The target is a DUF4237 domain-containing protein from Clostridium, possibly just one domain of it.

Target sequence: MDLTKGNRPIKPLRVGEVIDRFGRETGNYVSLKYPTVTYEERALPYVKNPNAYHQYEIIKPILGVEYGEIAEAFGQCGGGIQYILPKSLKYYLENGYIREIFN

Starting antibody Fv, numbered sequentially along each chain: VH: EVQLVESGGGLVQPGGSLRLSCAASGFTISNYYIHWVRKAPGKGLEWVARIFPSFGSTRYADSVKGRFTISADTSKNTAYLQMNSLRAEDTAVYYCSRSELDGPGVFDYWGQGTLVTVSS VL: DIQMTQSPSSLSASVGDRVTITCRASQDDVGEVAWYQEKPGKAPKLLIYSTDTLESGVPSRFSGSRSGTDFTLTISSLQPEDFATYYCQQGDLYSYTFGQGTKVEIK

Modelled complex:
């Protein structure tokens, strides 16, 4: 959920950047892994589930990505930086823009 | 239960103005994208506009840019469509709908619509 | 903008028939597609999202698929309540477009 004020700036995500999220690939909201953004700073609408955590490496540049500071929402403090992809993670996975990384 | 109720439709002459309202209940509009989608007589569905109410960011279809303005009042849990410089081709049933912020760009709940007739 | 060209514009079918409706995207960078059912005097109802995922409460006779830029809605065995108009829709952060609709009529 993106609750930032005003119009958000747009930037590319570049090859080699690592993005992560708590949630399924049908969504389009991510954070950069570095610096690490906590679950609470993401202000997500559901209860924290460690098994929902996923990381992805950017393989091809993703253009048109909106970003901004996460506002308080859903009983969470917010404060992290969120990135909103133009399409779902599923699209970017299937078309080779990102690949999931496992640790 | 999730509900969206449109109001404010009516008959208006070309060049006129009209303001539609979408009252939401069962959810907080600041947590969703709110949309207007219209269906002209004998035609299909056409997306019109979207707002993220907490942020105020908006998007418009090319057919309405510069003439329509979508807005929201989160304290009233209500979205609005201000329609100016109306044309005969704007005649349609106007639906309010929502989509999830972090999800597919699809319209999961719709109101019953309000009829706008622009007659020359 | 991505255009969605839906075909056929109408079809006649009998209860029990297999019905197939196709949407073709104008560009190969289209993401996922949703499908809606519209009945006279009623708001559209979401059937399928993310190309092939059934919305909760939608009967399993509905399915969606993709081949290249062609997206397909299939009704495996048409029921009396399925006579309606169907729309495909693509959407991303910047734009939302519907196909022109397919009216499914009783033969």

Nothing here is measured in a lab: every structure and every effect is a computed prediction.

## Round 1

Heavy p.Phe52His + heavy p.Phe55Glu + heavy p.Gly103Thr + light p.Leu93Val underperforms the starting design in silico. In that design, heavy Phe55 rests against target Arg8, and light Leu93 packs against target Glu66, Ile84 and Pro86. The variant cannot be placed reliably, so the cause is unclear. The start remains the current lead.

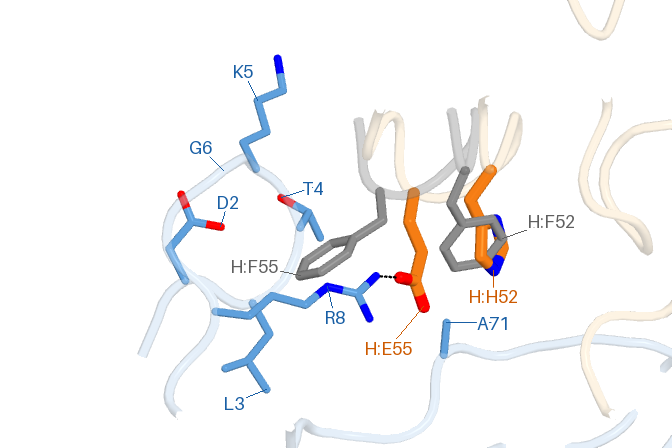
Heavy p.Phe55Glu + p.Phe52His near target Gly6 and Arg8, with old side chains gray, new ones orange and target residues blue. Here and below, any dashes link polar atoms that lie close in one sampled model; the text follows the consensus of the predictions, so the two can differ.

## Round 2

Heavy p.Phe55Arg + heavy p.Gly105Phe is predicted to strengthen binding greatly and becomes the current lead. In CDR-H3, Gly105 has no steady contact, whereas Phe105 lies against target Asn28, Lys87 and Ser88, plausibly filling unused space. Heavy Arg55 still packs against target Arg8 despite their like charges. The pose also shifts, giving heavy Asp102 and Gly103 backbone hydrogen bonds to target Arg24. Neither substitution can be credited alone.

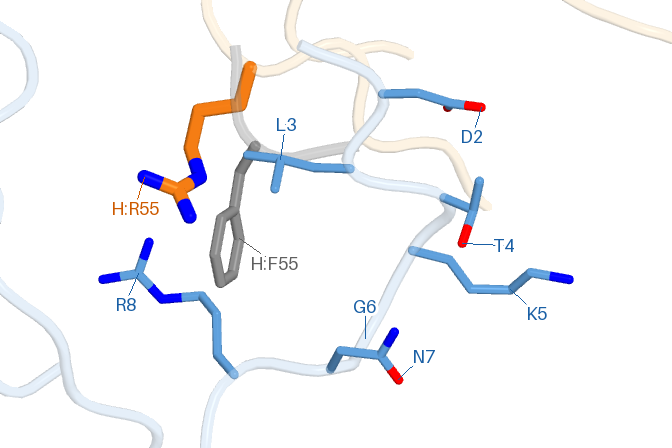
Heavy p.Phe55Arg beside target Gly6, Asn7 and Arg8.

## Round 3

The predicted effect of heavy p.Arg55Val + p.Ser57Met + p.Leu101Thr + p.Asp102Tyr is strongly negative. In the current lead, heavy Asp102 forms a salt bridge with target Arg21 and hydrogen bonds to the backbone of target Asn28 and Tyr29. Bulky, neutral tyrosine is unlikely to replace that network, though no dependable pose emerges to confirm this.

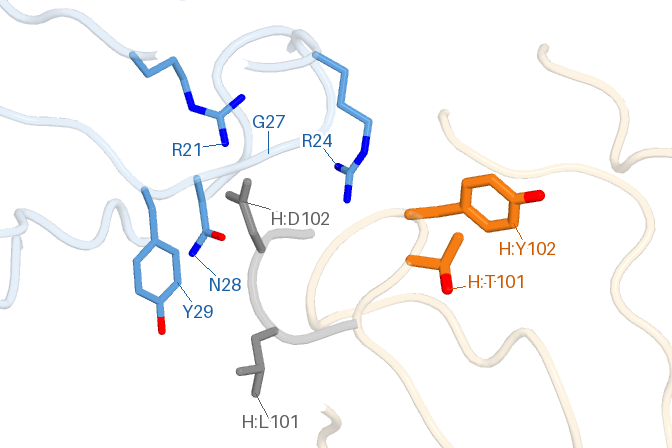
Heavy p.Asp102Tyr + p.Leu101Thr, overlaid on the earlier pose, near target Arg21, Asn28 and Tyr29.

## Round 4

Heavy p.Phe52Glu outperforms the current lead in silico and replaces it. In CDR-H2, Phe52 has no lasting contact, but Glu52 forms a salt bridge with target Arg8. Its negative charge may also ease the repulsion between that arginine and heavy Arg55, which now hydrogen-bonds to the backbone of target Gly6.

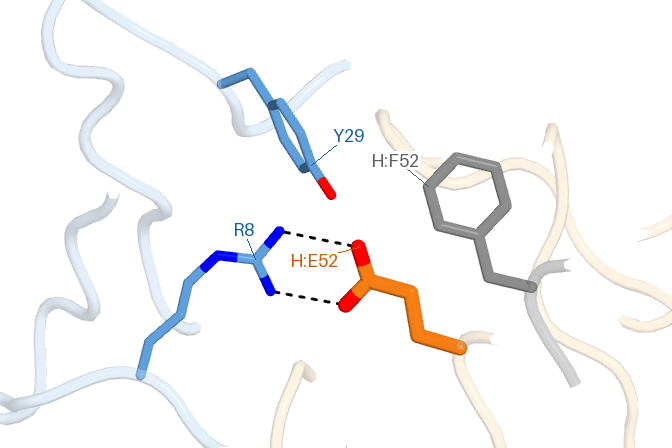
Heavy p.Phe52Glu with target Arg8 and Tyr29.

## Round 5

Heavy p.Arg55Asp + heavy p.Thr58Ile + light p.Asp92Ser + light p.Leu93Phe is predicted to weaken binding severely. All four original residues touch the target. Serine cannot keep light Asp92's salt bridge to target Lys87, and phenylalanine may crowd light Leu93's site. With no trustworthy pose, these remain inferences.

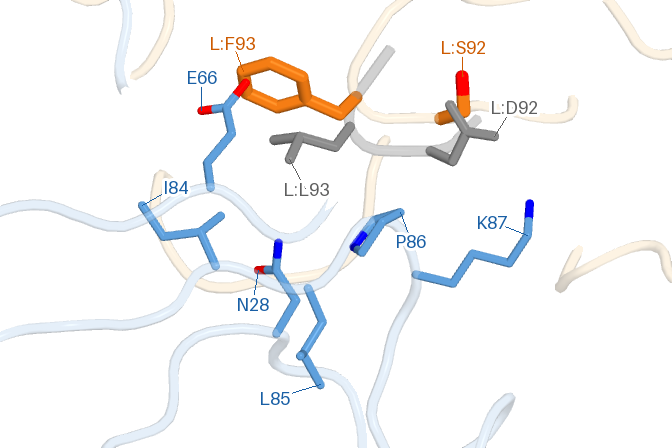
Light p.Leu93Phe + p.Asp92Ser, overlaid on the earlier pose, near target Ile84, Pro86 and Lys87.

## Round 6

Heavy p.Glu52Asp + p.Gly103Leu underperforms by a wide margin in silico. Heavy Asp52, one carbon shorter, hydrogen-bonds to target Tyr29 instead of pairing with target Arg8. Heavy Leu103 packs against target Thr26 but lacks glycine's backbone hydrogen bonds to target Arg24 and Asn28. Reach and loop flexibility may both matter.

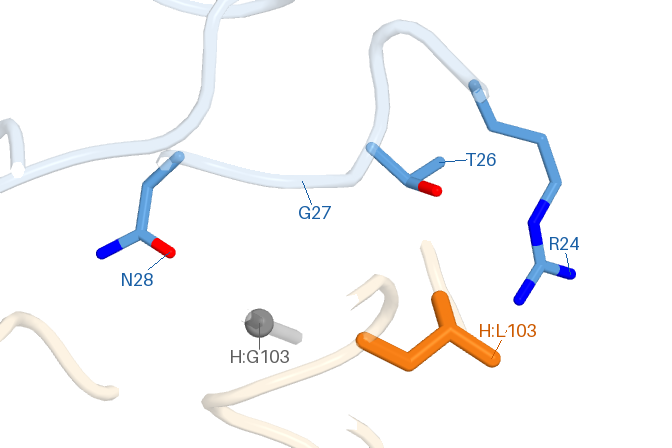
Heavy p.Gly103Leu near target Arg24, Thr26 and Asn28.

## Round 7

For heavy p.Asn31Ser, the predicted effect is neutral, and the current lead stays. Asn31 in CDR-H1 only grazes target Phe74, so serine's lack of contact apparently costs little.

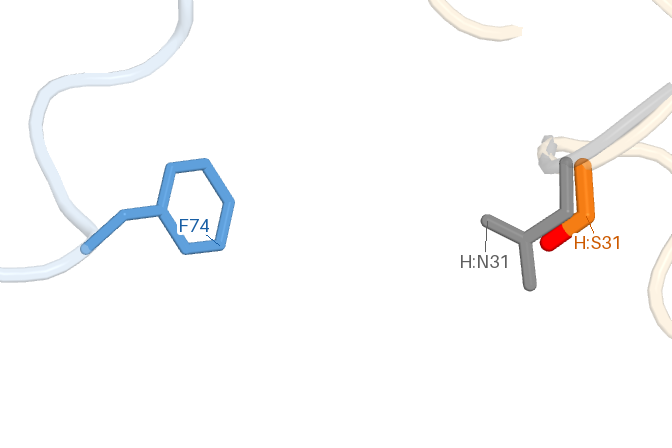
Heavy p.Asn31Ser with target Phe74.

## Round 8

Heavy p.Ser99Gly + light p.Tyr49Met + light p.Thr53Glu + light p.Glu55Gln has a positive predicted effect, and all four carry forward in the current lead. In CDR-L2, Thr53 makes no steady contact, while Glu53 forms a salt bridge with target Arg24. The other three positions stay off the target. The new charge pair is a plausible explanation, but it is not tested alone.

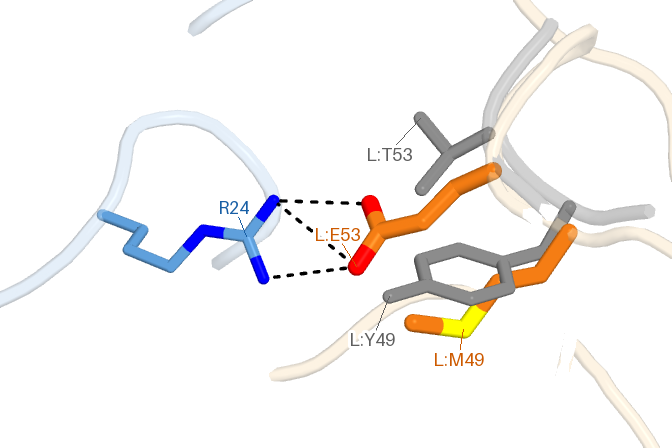
Light p.Thr53Glu + p.Tyr49Met with target Arg24.

## Round 9

Heavy p.Asp102Glu + light p.Leu93Phe is predicted to weaken binding sharply, and its placement is uncertain. Glutamate keeps the charge but may be too long for heavy Asp102's network with target Arg21, Asn28 and Tyr29. Alternatively, phenylalanine may not fit where light Leu93 meets target Ile84 and Pro86.

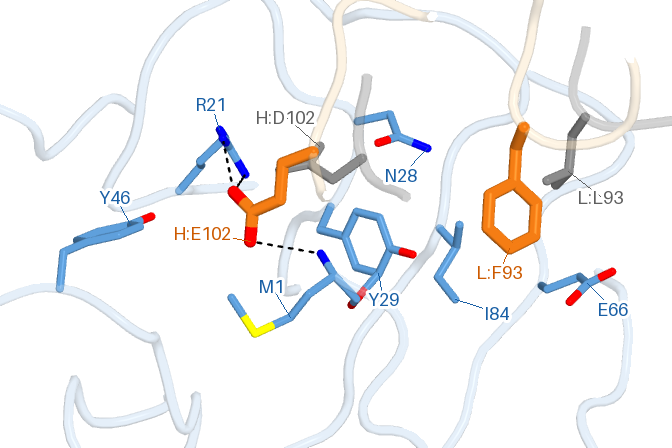
Heavy p.Asp102Glu + light p.Leu93Phe with target Arg21, Tyr29, Glu66 and Ile84.

## Round 10

With heavy p.Leu101Thr + p.Pro104Ser, the predicted effect is strongly negative. Heavy position 101 only brushes the target either way, but heavy Ser104 loses proline's packing against target Thr26. Heavy Arg55 also loses contacts with target Leu3, Thr4 and Lys5. Perhaps the rigid proline shapes CDR-H3 and thereby positions the whole binder.

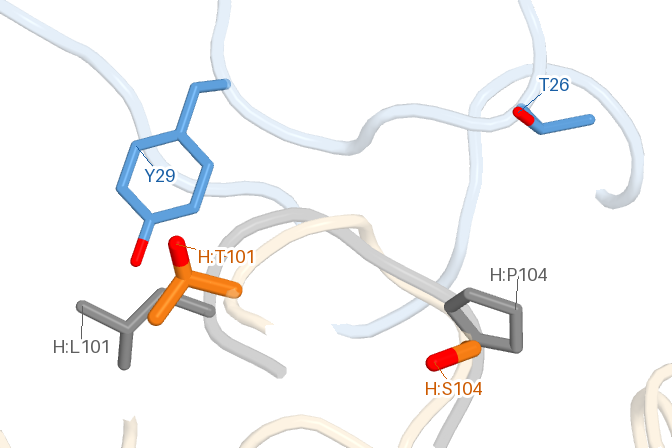
Heavy p.Leu101Thr + p.Pro104Ser with target Thr26 and Tyr29.

## Round 11

Heavy p.Ser57Asn + heavy p.Thr58Ile + heavy p.Leu101Thr + light p.Ser50Asp underperforms in silico. Heavy Ser57 and the backbone of heavy Thr58 hydrogen-bond to target Asn7; both bonds disappear, as do several contacts of heavy Arg55. New packing, heavy Asn57 against target Arg8 and light Asp50 against target Thr26, seemingly fails to compensate.

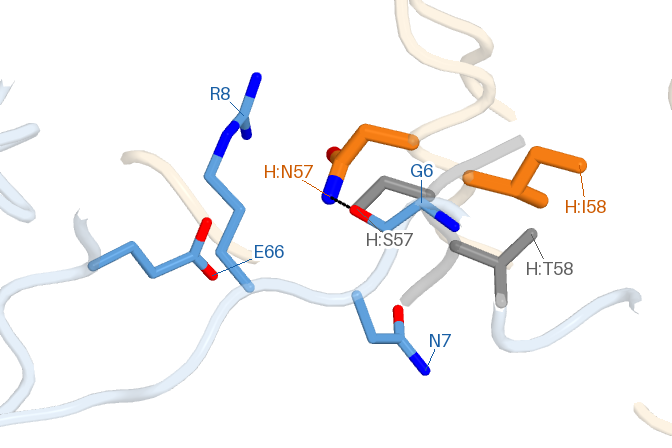
Heavy p.Ser57Asn + p.Thr58Ile near target Asn7 and Arg8.

## Round 12

Light p.Glu32Asp leaves predicted binding about the same and is not kept. The shorter acid in CDR-L1 retains the hydrogen bond to target Ser88 but loses the salt bridge and packing with target Lys90, which therefore look dispensable.

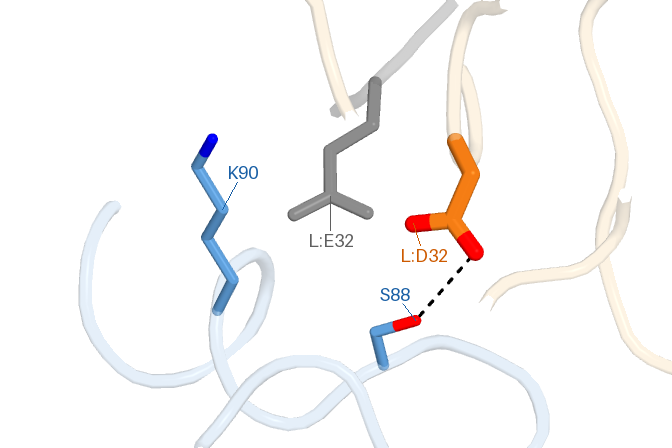
Light p.Glu32Asp with target Ser88 and Lys90.

## Round 13

Heavy p.Thr58Tyr + heavy p.Arg59Thr + heavy p.Gly103Leu + light p.Tyr94Arg is predicted to weaken binding substantially. Heavy Thr59 cannot keep arginine's salt bridge to target Glu66, and heavy Tyr58 loses the bond to target Asn7. Light Arg94 gives up tyrosine's packing against target Pro86 and its hydrogen bond to the backbone of target Gly64. Heavy Leu103 again meets target Thr26, and the pose shifts. The losses are too scattered to blame on one substitution.

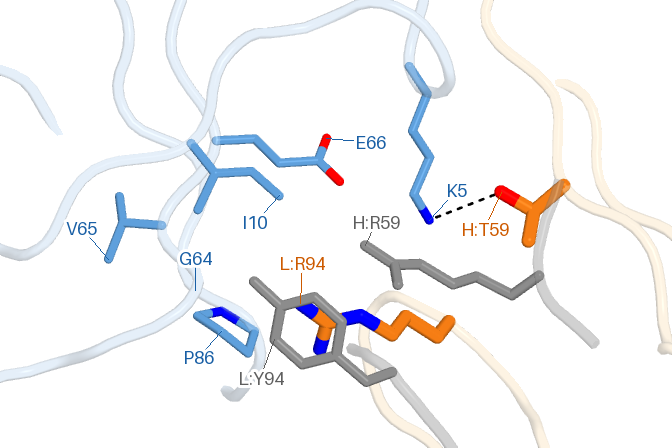
Light p.Tyr94Arg + heavy p.Arg59Thr near target Gly64, Glu66 and Pro86.

## Round 14

Heavy p.Arg55Met + p.Thr58His performs on a par with the current lead in silico and is not adopted. Heavy Met55 keeps the backbone hydrogen bond with target Gly6 and the packing against target Arg8, while shedding arginine's other contacts and its charge repulsion. A long, flexible side chain may suffice here. The hydrogen bonds to target Asn7 vanish too, so their loss alone probably does not explain round 11.

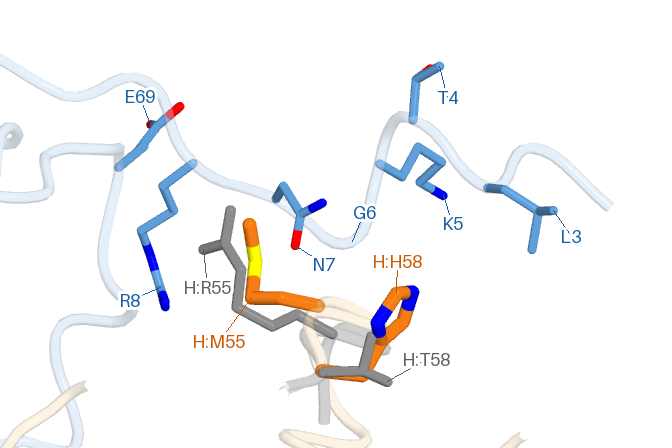
Heavy p.Arg55Met + p.Thr58His near target Gly6, Asn7 and Arg8.

## Round 15

The predicted effect of heavy p.Arg55Phe + heavy p.Phe105Gly + light p.Met49Tyr + light p.Glu53Thr is negative. These reversions remove heavy Phe105's packing against target Asn28 and Lys87, and light Glu53's salt bridge to target Arg24. Heavy Phe55 packs against target Asn7 and Arg8 but makes none of arginine's hydrogen bonds. The result supports the four current residues as a group.

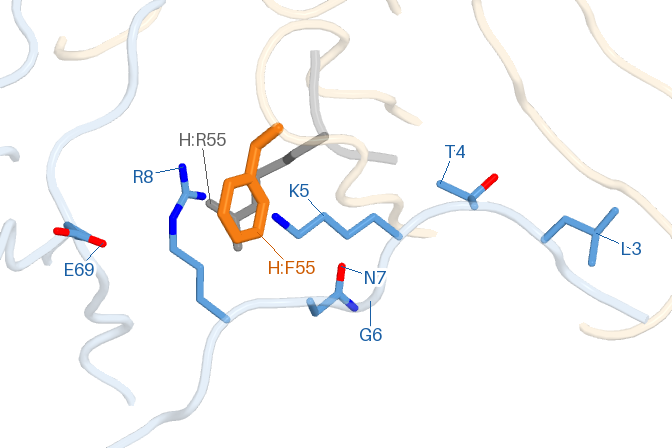
Heavy p.Arg55Phe near target Gly6, Asn7 and Arg8.

## Round 16

Heavy p.Gly56Ala makes no appreciable difference in silico and is set aside. Both residues merely skim target Gly6, suggesting that the added methyl group neither helps nor obstructs.

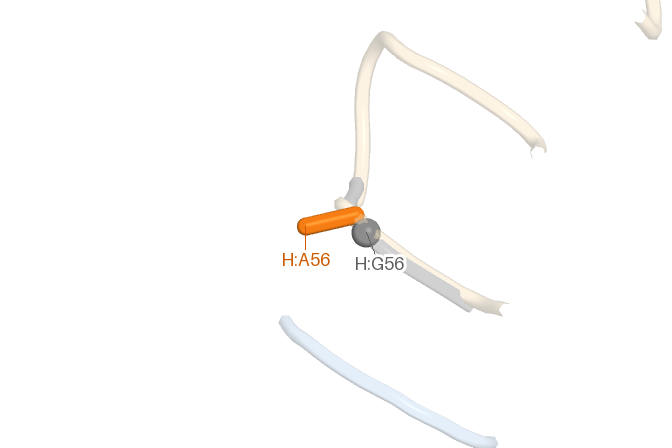
Heavy p.Gly56Ala, with no target residue near enough to draw.

## Round 17

Light p.Ser50Gly has a neutral predicted effect and is not retained. Serine has only marginal contact with target Thr26 and Lys90, so glycine has little to lose.

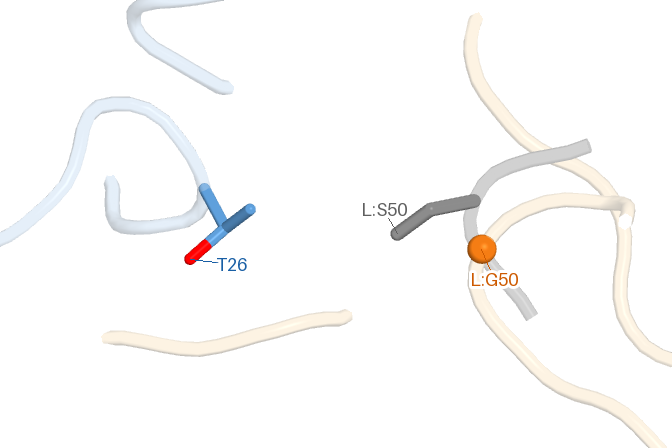
Light p.Ser50Gly with target Thr26.

## What the predictions favor

The best design is the current lead from round 8, which far outperforms the start in silico and has a confidently modelled interface. It carries heavy p.Phe52Glu + p.Phe55Arg + p.Ser99Gly + p.Gly105Phe and light p.Tyr49Met + p.Thr53Glu + p.Glu55Gln.

Final sequence: VH: EVQLVESGGGLVQPGGSLRLSCAASGFTISNYYIHWVRKAPGKGLEWVARIEPSRGSTRYADSVKGRFTISADTSKNTAYLQMNSLRAEDTAVYYCSRGELDGPFVFDYWGQGTLVTVSS VL: DIQMTQSPSSLSASVGDRVTITCRASQDDVGEVAWYQEKPGKAPKLLIMSTDELQSGVPSRFSGSRSGTDFTLTISSLQPEDFATYYCQQGDLYSYTFGQGTKVEIK

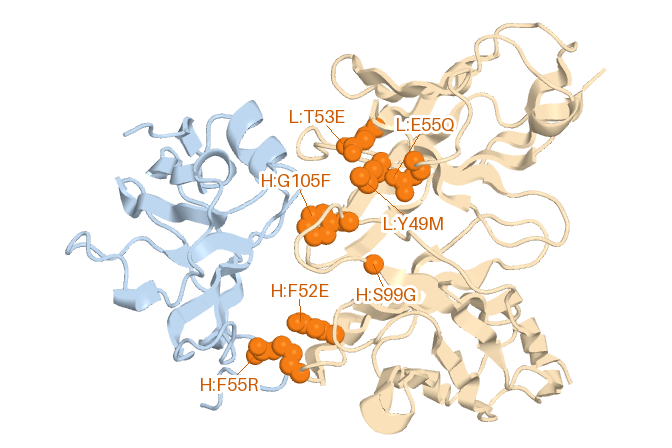
The final complex, with the target pale blue, the binder pale orange and side chains that differ from the start as orange spheres.

The predictions favor acids of suitable length facing the target's basic residues: heavy Glu52 for target Arg8, heavy Asp102 for target Arg21, light Glu53 for target Arg24 and light Asp92 for target Lys87. Heavy Arg59 supplies the opposite pairing with target Glu66. Only heavy Glu52 shows its benefit in isolation.

Around these charges, the models favor an aromatic ring at heavy 105, leucine at light 93, tyrosine at light 94, and a long arginine or methionine at heavy 55. Heavy 31 and 56 and light 32 and 50 tolerate the small changes tried.

The predictions discourage replacing heavy Asp102, Gly103 or Pro104, resizing light Leu93, and putting threonine at heavy 101 or an acid at heavy 55. Each warning comes from combined substitutions, so individual blame remains uncertain.